Engineer: A phenylalanine sits on a loop of our target, a bacterial DUF488 domain-containing protein, among leucines and acidic residues. We start from a nanobody, with both chains numbered sequentially rather than by an antibody scheme.

Target: MIYTIGHSSHEPDALLTLLRRHGVTAVADVRSQPYSRRFPHYSRKALKGWLQEQGIAYVFLGRELGGRSADPDHYDETGRVDYGKLAASEPFRSGIDRLRQGMAAYRIALLCAERDPLDCHRGLLIAPRLQEAGVEVGHILADGGLEPHRQTEERLLSLLGLADDLFGEPRAQRLMLAYRRRAEEAAYRKPTGGRP

Starting nanobody: QVQLVESGGGLVQAGGSLRLSCAASGITFRINAMGWYRQAPGKERELVAGIYIKSDITYYADSVKGRFTISRDNAKNTVYLQMNSLKPEDTAVYYCAAMVKIPVPQYYWGQGTQVTVSS

Structure prediction before any mutation:
Amino acid sequence: MIYTIGHSSHEPDALLTLLRRHGVTAVADVRSQPYSRRFPHYSRKALKGWLQEQGIAYVFLGRELGGRSADPDHYDETGRVDYGKLAASEPFRSGIDRLRQGMAAYRIALLCAERDPLDCHRGLLIAPRLQEAGVEVGHILADGGLEPHRQTEERLLSLLGLADDLFGEPRAQRLMLAYRRRAEEAAYRKPTGGRP
Amino acid sequence: QVQLVESGGGLVQAGGSLRLSCAASGITFRINAMGWYRQAPGKERELVAGIYIKSDITYYADSVKGRFTISRDNAKNTVYLQMNSLKPEDTAVYYCAAMVKIPVPQYYWGQGTQVTVSS
């Protein structure tokens, strides 16, 4: 199983308690921009150093598994990142392969900022691709519980009013539409005009 | 009592356009989806277009994709069907439907509005 967690506004000790409750031994940082002005202890260097002091491995995978891209072809006409194109990219496939290989030695948690996986590419991009590769995914909750990603998918369908088949559409098609619709709301968008 | 009132039907030449409206009233519970169905003489009623109220996600039958657009007014319980590039085979009675799940799907129907497309 791959775990995920959002650092949100957690104090460092609270995050550590959550990670240890689930036996996490490695953190894969999947933030494209691994910095936090609001919470400086979650910036990449500080977080890495602190986790290593606590005996937890750290790897940065924001280039491979981040929710942004340096490739302009990975964006739609509105400047929003296209998760389908990210998922098909070589860096993303390499990142998934690294996670699958690391599972032999580590209990891995993916780290993002957002509290809810449905507000983050960890839930809308990475988790569904791990499931397609035969890897179960669980989201660590702030209360210490674990939400299996299949339950997160039911929550996504309910959020969008797609839990029931009202037009003769199979669940798989409704789920694909739900991911696409939610990504339109949550995925990174380049600033329009972009220039001083 | 849930009531669906359709308007906007009529006679139009092939290649023309019509806009159907459906106003829903008397709703005491949540509507999950609204849609348009049609029935041509001697044929079964078929789904044309639908919209999920919570998300505004739309569905279209293959025969109308790219020509018909379903939309709704968020401030009103009103759904629209913009029908462009009309063909004689679009001739039918068009029905508005509201769909709810309690605990099985239930459908509420309007009386229908005739659309006739002449060649």

Analyst: That residue is Phe167. The site spans target positions 158 to 185, taking in the loop and its flanking helices; all lower numbers here belong to the nanobody. Every structure and binding effect we discuss is a computed prediction, not an experimental finding.

Engineer: With the starting design as the reference, what do Tyr52 to Asn in CDR2 and Tyr107 to Phe in CDR3 do?

Analyst: They are predicted to impair binding. Tyr52 lies against the target's Leu162, Leu166 and Phe167 and hydrogen-bonds to Glu169, while Tyr107 only grazes Leu166. The variant has no reliable pose, but losing the well-connected ring at 52 is the likelier cause.

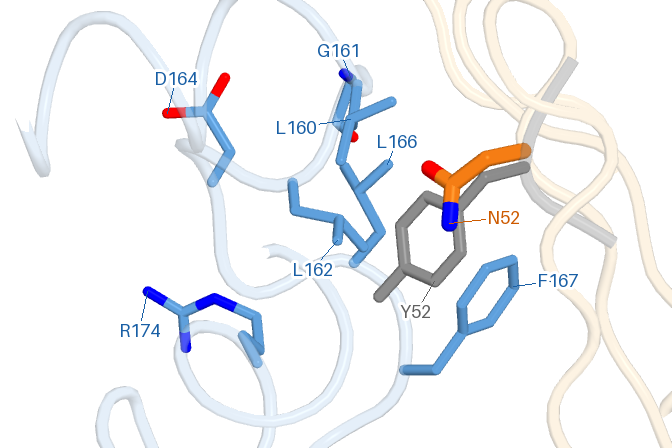
Tyr52 to Asn near target Leu162, Leu166 and Phe167, with the old side chain gray, the new one orange and target residues blue. In every panel, a dashed line is a polar contact in that particular model; some don't hold up in repeat predictions, and the text doesn't count them.

Engineer: How about Gly50 to Asp with Ile57 to Val, both in CDR2?

Analyst: Predicted affinity falls. Gly50 brushes Phe167, and Ile57 rests on Leu162 and Arg181. Placement becomes uncertain, so either a charge beside the target's ring or the shorter side chain at 57 could be responsible.

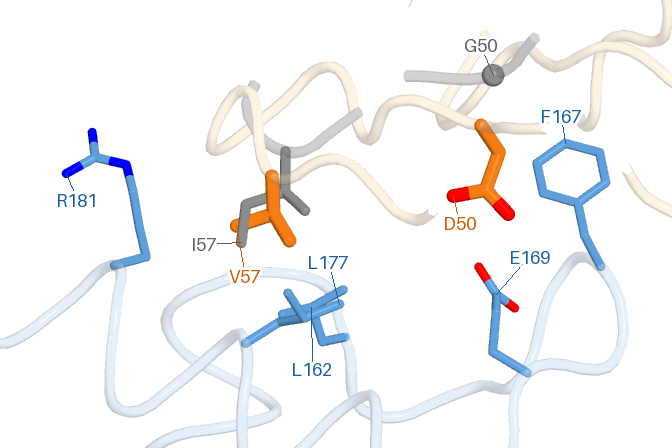
Ile57 to Val and Gly50 to Asp, with target Leu162, Phe167 and Arg181.

Engineer: And Asn32 to Ile, in CDR1?

Analyst: That is a predicted gain, and it becomes the reference. Asn32 hardly reaches Leu166, whereas isoleucine settles against it, and the nanobody's Pro105 picks up contact with Asp164. A nonpolar side chain probably covers the target leucine better than an amide does.

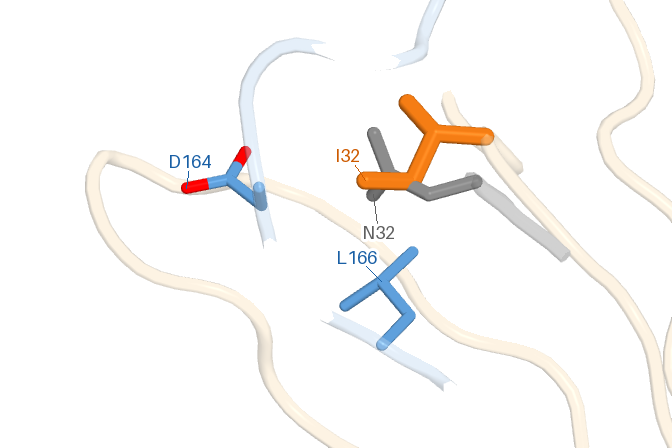
Asn32 to Ile beside target Asp164 and Leu166.

Engineer: Suppose the next round takes Ile32 to Asn again, with Ile53 to Thr in CDR2 and Val100 to Thr in CDR3.

Analyst: A predicted loss, so Ile32 stays. The contacts just gained fade, although Ala33 now meets Leu166 and Lys54 meets Leu159. Positions 53 and 100 make no lasting target contact either way, which points toward the reversal without excluding effects on loop shape.

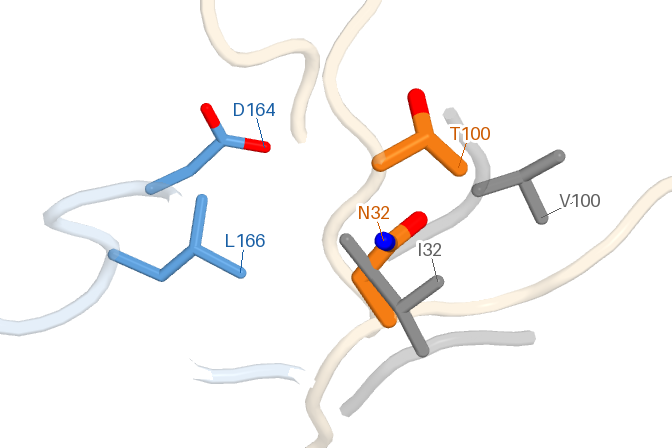
Ile32 to Asn and Val100 to Thr, with target Asp164 and Leu166.

Engineer: What about Ala33 to Leu in CDR1, plus Lys101 to Leu and Pro105 to Tyr in CDR3?

Analyst: Predicted affinity falls sharply. In the reference, Ala33 touches Phe167, Lys101 forms a salt bridge with Asp164, and Pro105 lies against Asp164 and Leu166. The edits remove that positive charge and add bulk at two contact points, but without a dependable pose the causes cannot be separated.

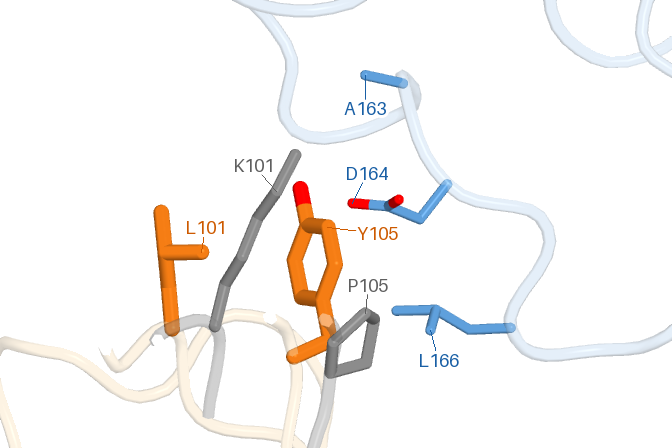
Pro105 to Tyr and Lys101 to Leu near target Asp164 and Leu166, with the variant laid onto the earlier design's pose.

Engineer: Next come Gly50 to Phe, Lys54 to Ile in CDR2, and Tyr107 to Ala.

Analyst: Together they are predicted to impair binding. Phe50 reaches Phe167 and Met99 gains Leu166, but the nanobody's Tyr59 loses Phe167, perhaps displaced by the new ring. Ile54 keeps lysine's contacts with Leu160 and Gly161, and Ala107 gives up a faint touch on Leu166. No single culprit stands out.

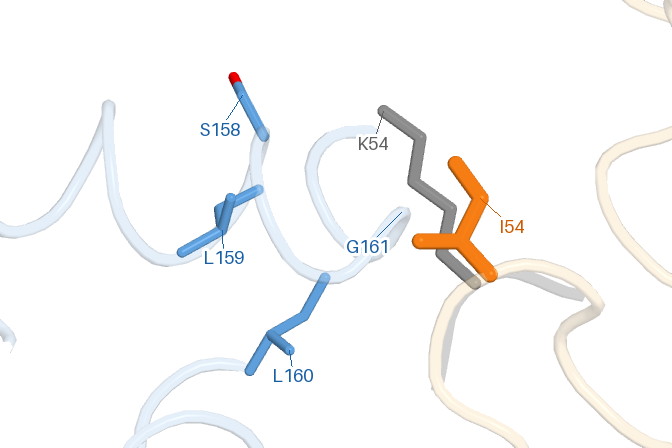
Lys54 to Ile beside target Ser158, Leu159, Leu160 and Gly161.

Engineer: Does Gly50 to Thr with Pro105 to Glu change things?

Analyst: It brings a large predicted loss, with no trustworthy pose. Glutamate replaces a proline that sits against Asp164, so repulsion between acids is plausible. Threonine also puts a branched polar group near Phe167, where glycine has no side chain.

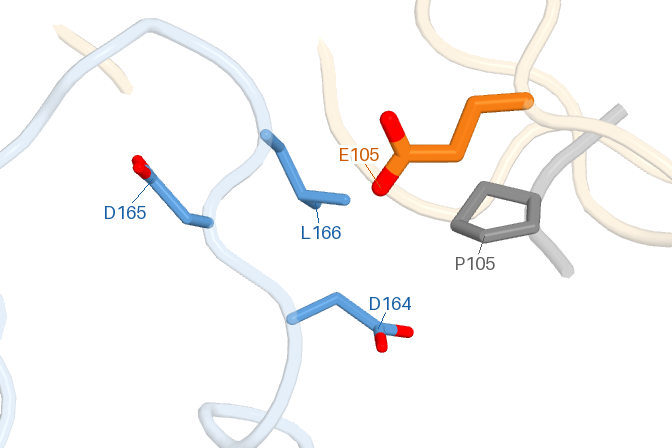
Pro105 to Glu near target Asp164, Asp165 and Leu166.

Engineer: And Ile32 to Ser with Tyr52 to Gln?

Analyst: These are predicted to impair binding severely. Both original residues cover Leu166, and Tyr52 also covers Leu162 and Phe167. The new arrangement is uncertain, but smaller polar groups probably make poor partners for this nonpolar patch.

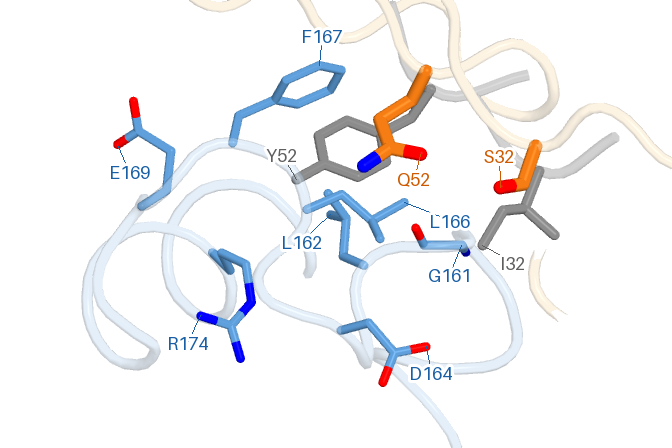
Tyr52 to Gln and Ile32 to Ser, with target Leu162, Leu166 and Phe167.

Engineer: What happens with Ser55 to Arg in CDR2, Met99 to Tyr in CDR3, and Tyr107 to Lys?

Analyst: Predicted affinity rises, and all three enter the reference. Arg55 gives up serine's hydrogen bond to the Leu160 backbone but keeps the backbone bond to Arg181 and forms a salt bridge with Glu185, despite the like charge of Arg182 nearby. Tyr99 retains methionine's contact with Phe167, adds Leu166 and hydrogen-bonds to that leucine's backbone. Lys107 has no persistent target contact. Elsewhere, Lys54 gains Leu159, and Lys101 fits less closely against Asp164. The new polar bonds could explain the gain, though no edit is isolated.

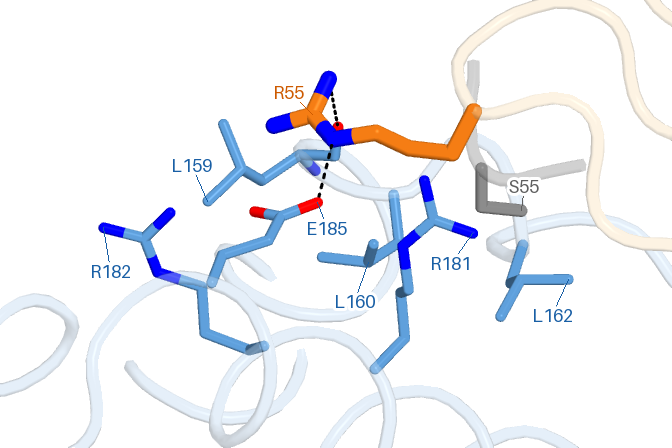
Ser55 to Arg among target Leu160, Arg181, Arg182 and Glu185.

Engineer: From there, Ile57 to Asp, Tyr99 to Phe and Pro105 to Arg?

Analyst: The predicted loss is large, and the complex cannot be placed with confidence. Asp57 puts a charge where isoleucine meets Leu162, Phe99 lacks the hydroxyl to bond with the Leu166 backbone, and Arg105 replaces a compact contact with Asp164 and Leu166. Any of these could contribute.

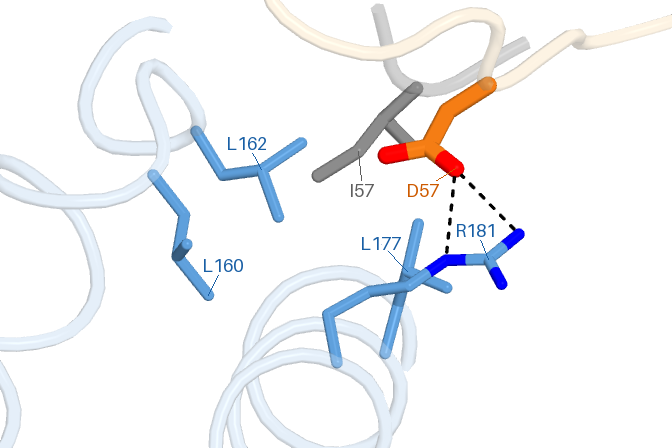
Ile57 to Asp near target Leu160, Leu162 and Arg181.

Engineer: How do Ala33 to Gly and, in CDR2, Tyr59 to Val fare?

Analyst: The pair is predicted to improve binding and joins the reference. Gly33 loses alanine's contact with Phe167 and just skims Leu166. Val59 still meets Phe167 and Glu169, as tyrosine does, while Tyr52 regains a hydrogen bond to Glu169 seen in the starting design. Smaller side chains may let the target loop settle better, but the credit cannot be divided.

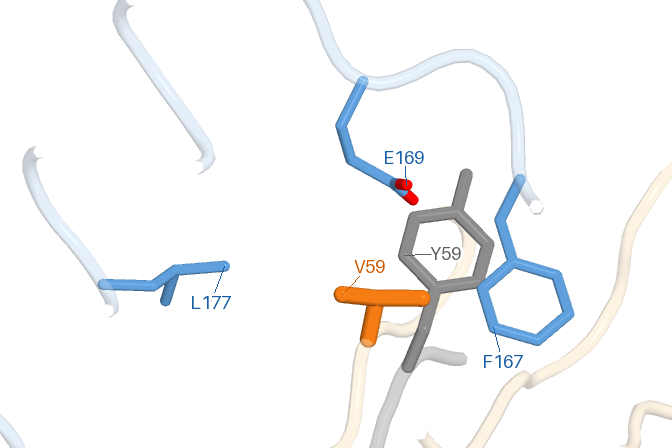
Tyr59 to Val beside target Phe167, Glu169 and Leu177.

Engineer: What about Pro105 to Ile alone?

Analyst: Predicted affinity is essentially unchanged, so proline stays. Isoleucine meets the same Asp164 and Leu166, suggesting that a modest nonpolar side chain suffices. A close approach between the positive charges of Arg55 and target Arg181 disappears, without evident benefit.

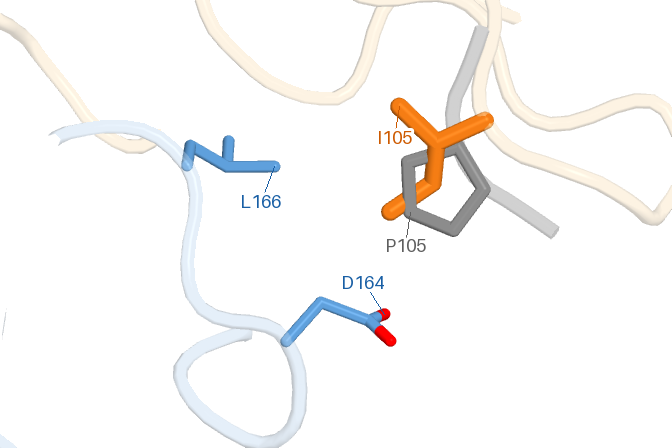
Pro105 to Ile beside target Asp164 and Leu166.

Engineer: And Lys54 to Trp?

Analyst: That is a predicted loss. Lysine hydrogen-bonds to the Ser158 backbone and runs along Leu159, Leu160 and Gly161. Tryptophan bonds to the Leu159 backbone instead and lies against only Leu160 and Gly161. A flexible, positive side chain may better suit the exposed carbonyls at this helix end.

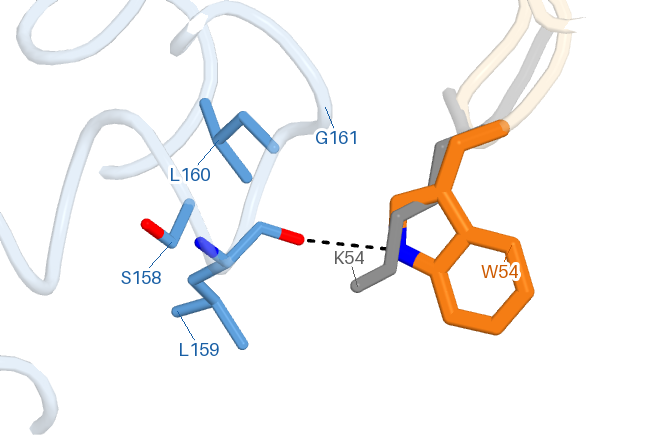
Lys54 to Trp beside target Ser158, Leu159, Leu160 and Gly161.

Engineer: Ile57 to Gln, by itself?

Analyst: Predicted affinity drops steeply. Ile57 now nestles among Leu160, Leu162 and Arg181, whereas the glutamine variant has no reliable pose. As a lone edit, this is good evidence that the position needs nonpolar surface against those leucines.

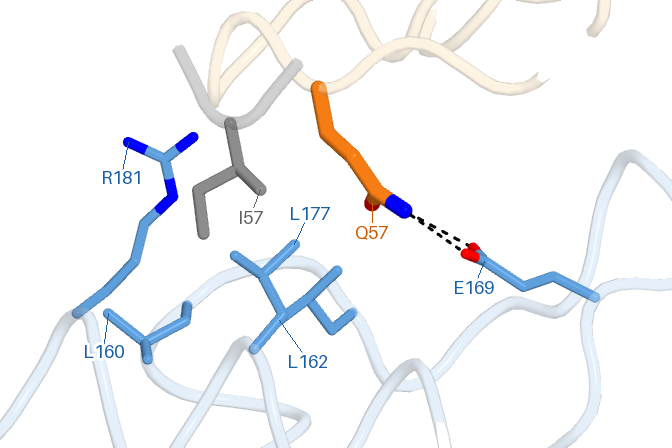
Ile57 to Gln near target Leu160, Leu162 and Arg181.

Engineer: Then Ile51 to Val in CDR2, Ile57 to Leu and Pro105 to Ser?

Analyst: This round is predicted to impair binding. Leu57 keeps Leu162 and Arg181 but loses Leu160, and Ser105 only brushes Asp164 and Leu166. Position 51 grazes Phe167 either way. The looser fit at 57, 105 or both probably accounts for it.

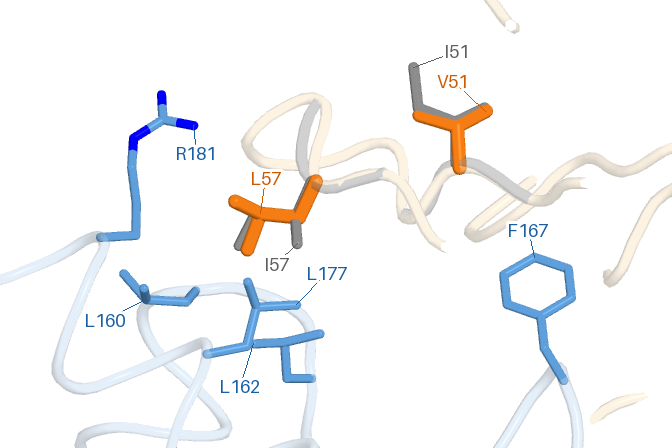
Ile57 to Leu and Ile51 to Val, with target Leu160, Leu162, Phe167 and Arg181.

Engineer: What of Gly50 to Pro with Ile57 to Asn?

Analyst: They give a large predicted loss and an uncertain pose. Asparagine brings an amide to the site between Leu160 and Leu162, echoing the glutamine result. Proline may also distort the nanobody's strand near Phe167.

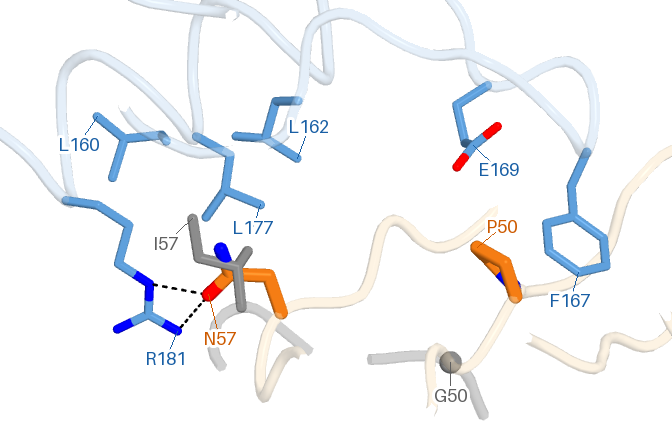
Ile57 to Asn and Gly50 to Pro, with target Leu160, Leu162 and Phe167.

Engineer: And Gly50 to Asn, Tyr52 to Val and Lys101 to Arg?

Analyst: Predicted affinity falls a long way. Val52 touches only Gly161, surrendering tyrosine's contacts with Leu162, Leu166 and Phe167 and its hydrogen bonds to Glu169 and the Leu166 backbone. Asn50 reaches Phe167, but Val59 loses it, and Pro105 loses Asp164. Arg101 preserves the salt bridge with Asp164, so the missing tyrosine is the main suspect.

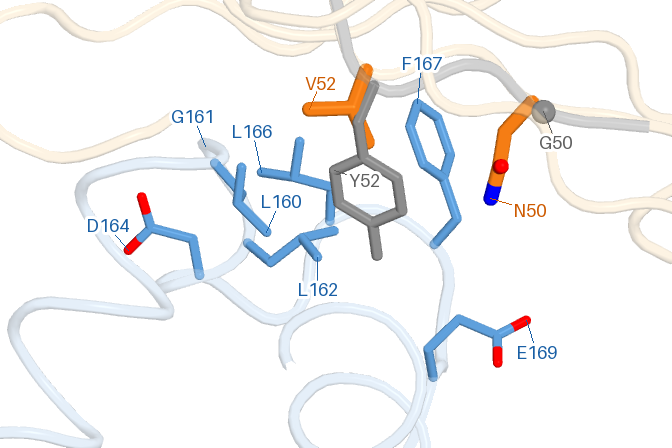
Tyr52 to Val and Gly50 to Asn, with target Gly161, Leu162, Leu166, Phe167 and Glu169.

Engineer: Which design comes out best overall?

Analyst: The reference carrying Asn32 to Ile, Ala33 to Gly, Ser55 to Arg, Tyr59 to Val, Met99 to Tyr and Tyr107 to Lys. Its predicted gain over the start is large, and its interface is modelled with confidence.

Final nanobody: QVQLVESGGGLVQAGGSLRLSCAASGITFRIIGMGWYRQAPGKERELVAGIYIKRDITVYADSVKGRFTISRDNAKNTVYLQMNSLKPEDTAVYYCAAYVKIPVPQKYWGQGTQVTVSS

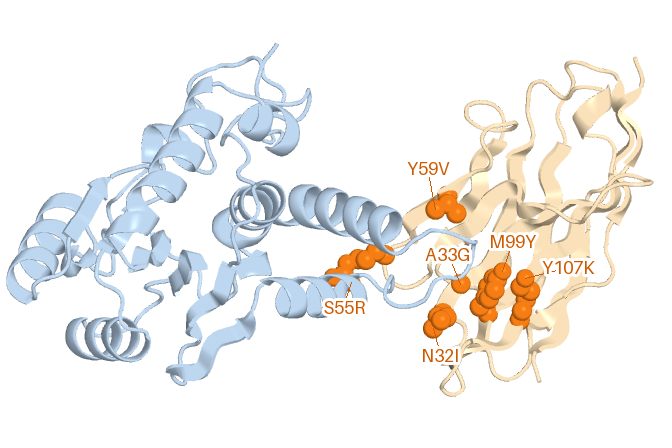
The whole final complex, with the target pale blue, the nanobody pale orange and side chains that differ from the start as orange spheres.

Engineer: So what does this target want from a binder?

Analyst: The predictions favor nonpolar cover for its leucines and Phe167. Tyr52 and Tyr99 supply rings along with hydrogen bonds, while Val59 and framework Leu47 also flank Phe167. Ile57 suits Leu160 and Leu162, and Ile32 suits Leu166, with proline or isoleucine at 105. Around that patch they favor positive side chains: Lys54 at the Ser158 backbone, Arg55 at Glu185 and Lys101 at Asp164.

They argue against polar residues at 57 and tryptophan at 54. With less certainty, since those edits come in combinations, they also disfavor removing the ring at 52, adding a side chain at 50, or putting a charged or aromatic residue at 105.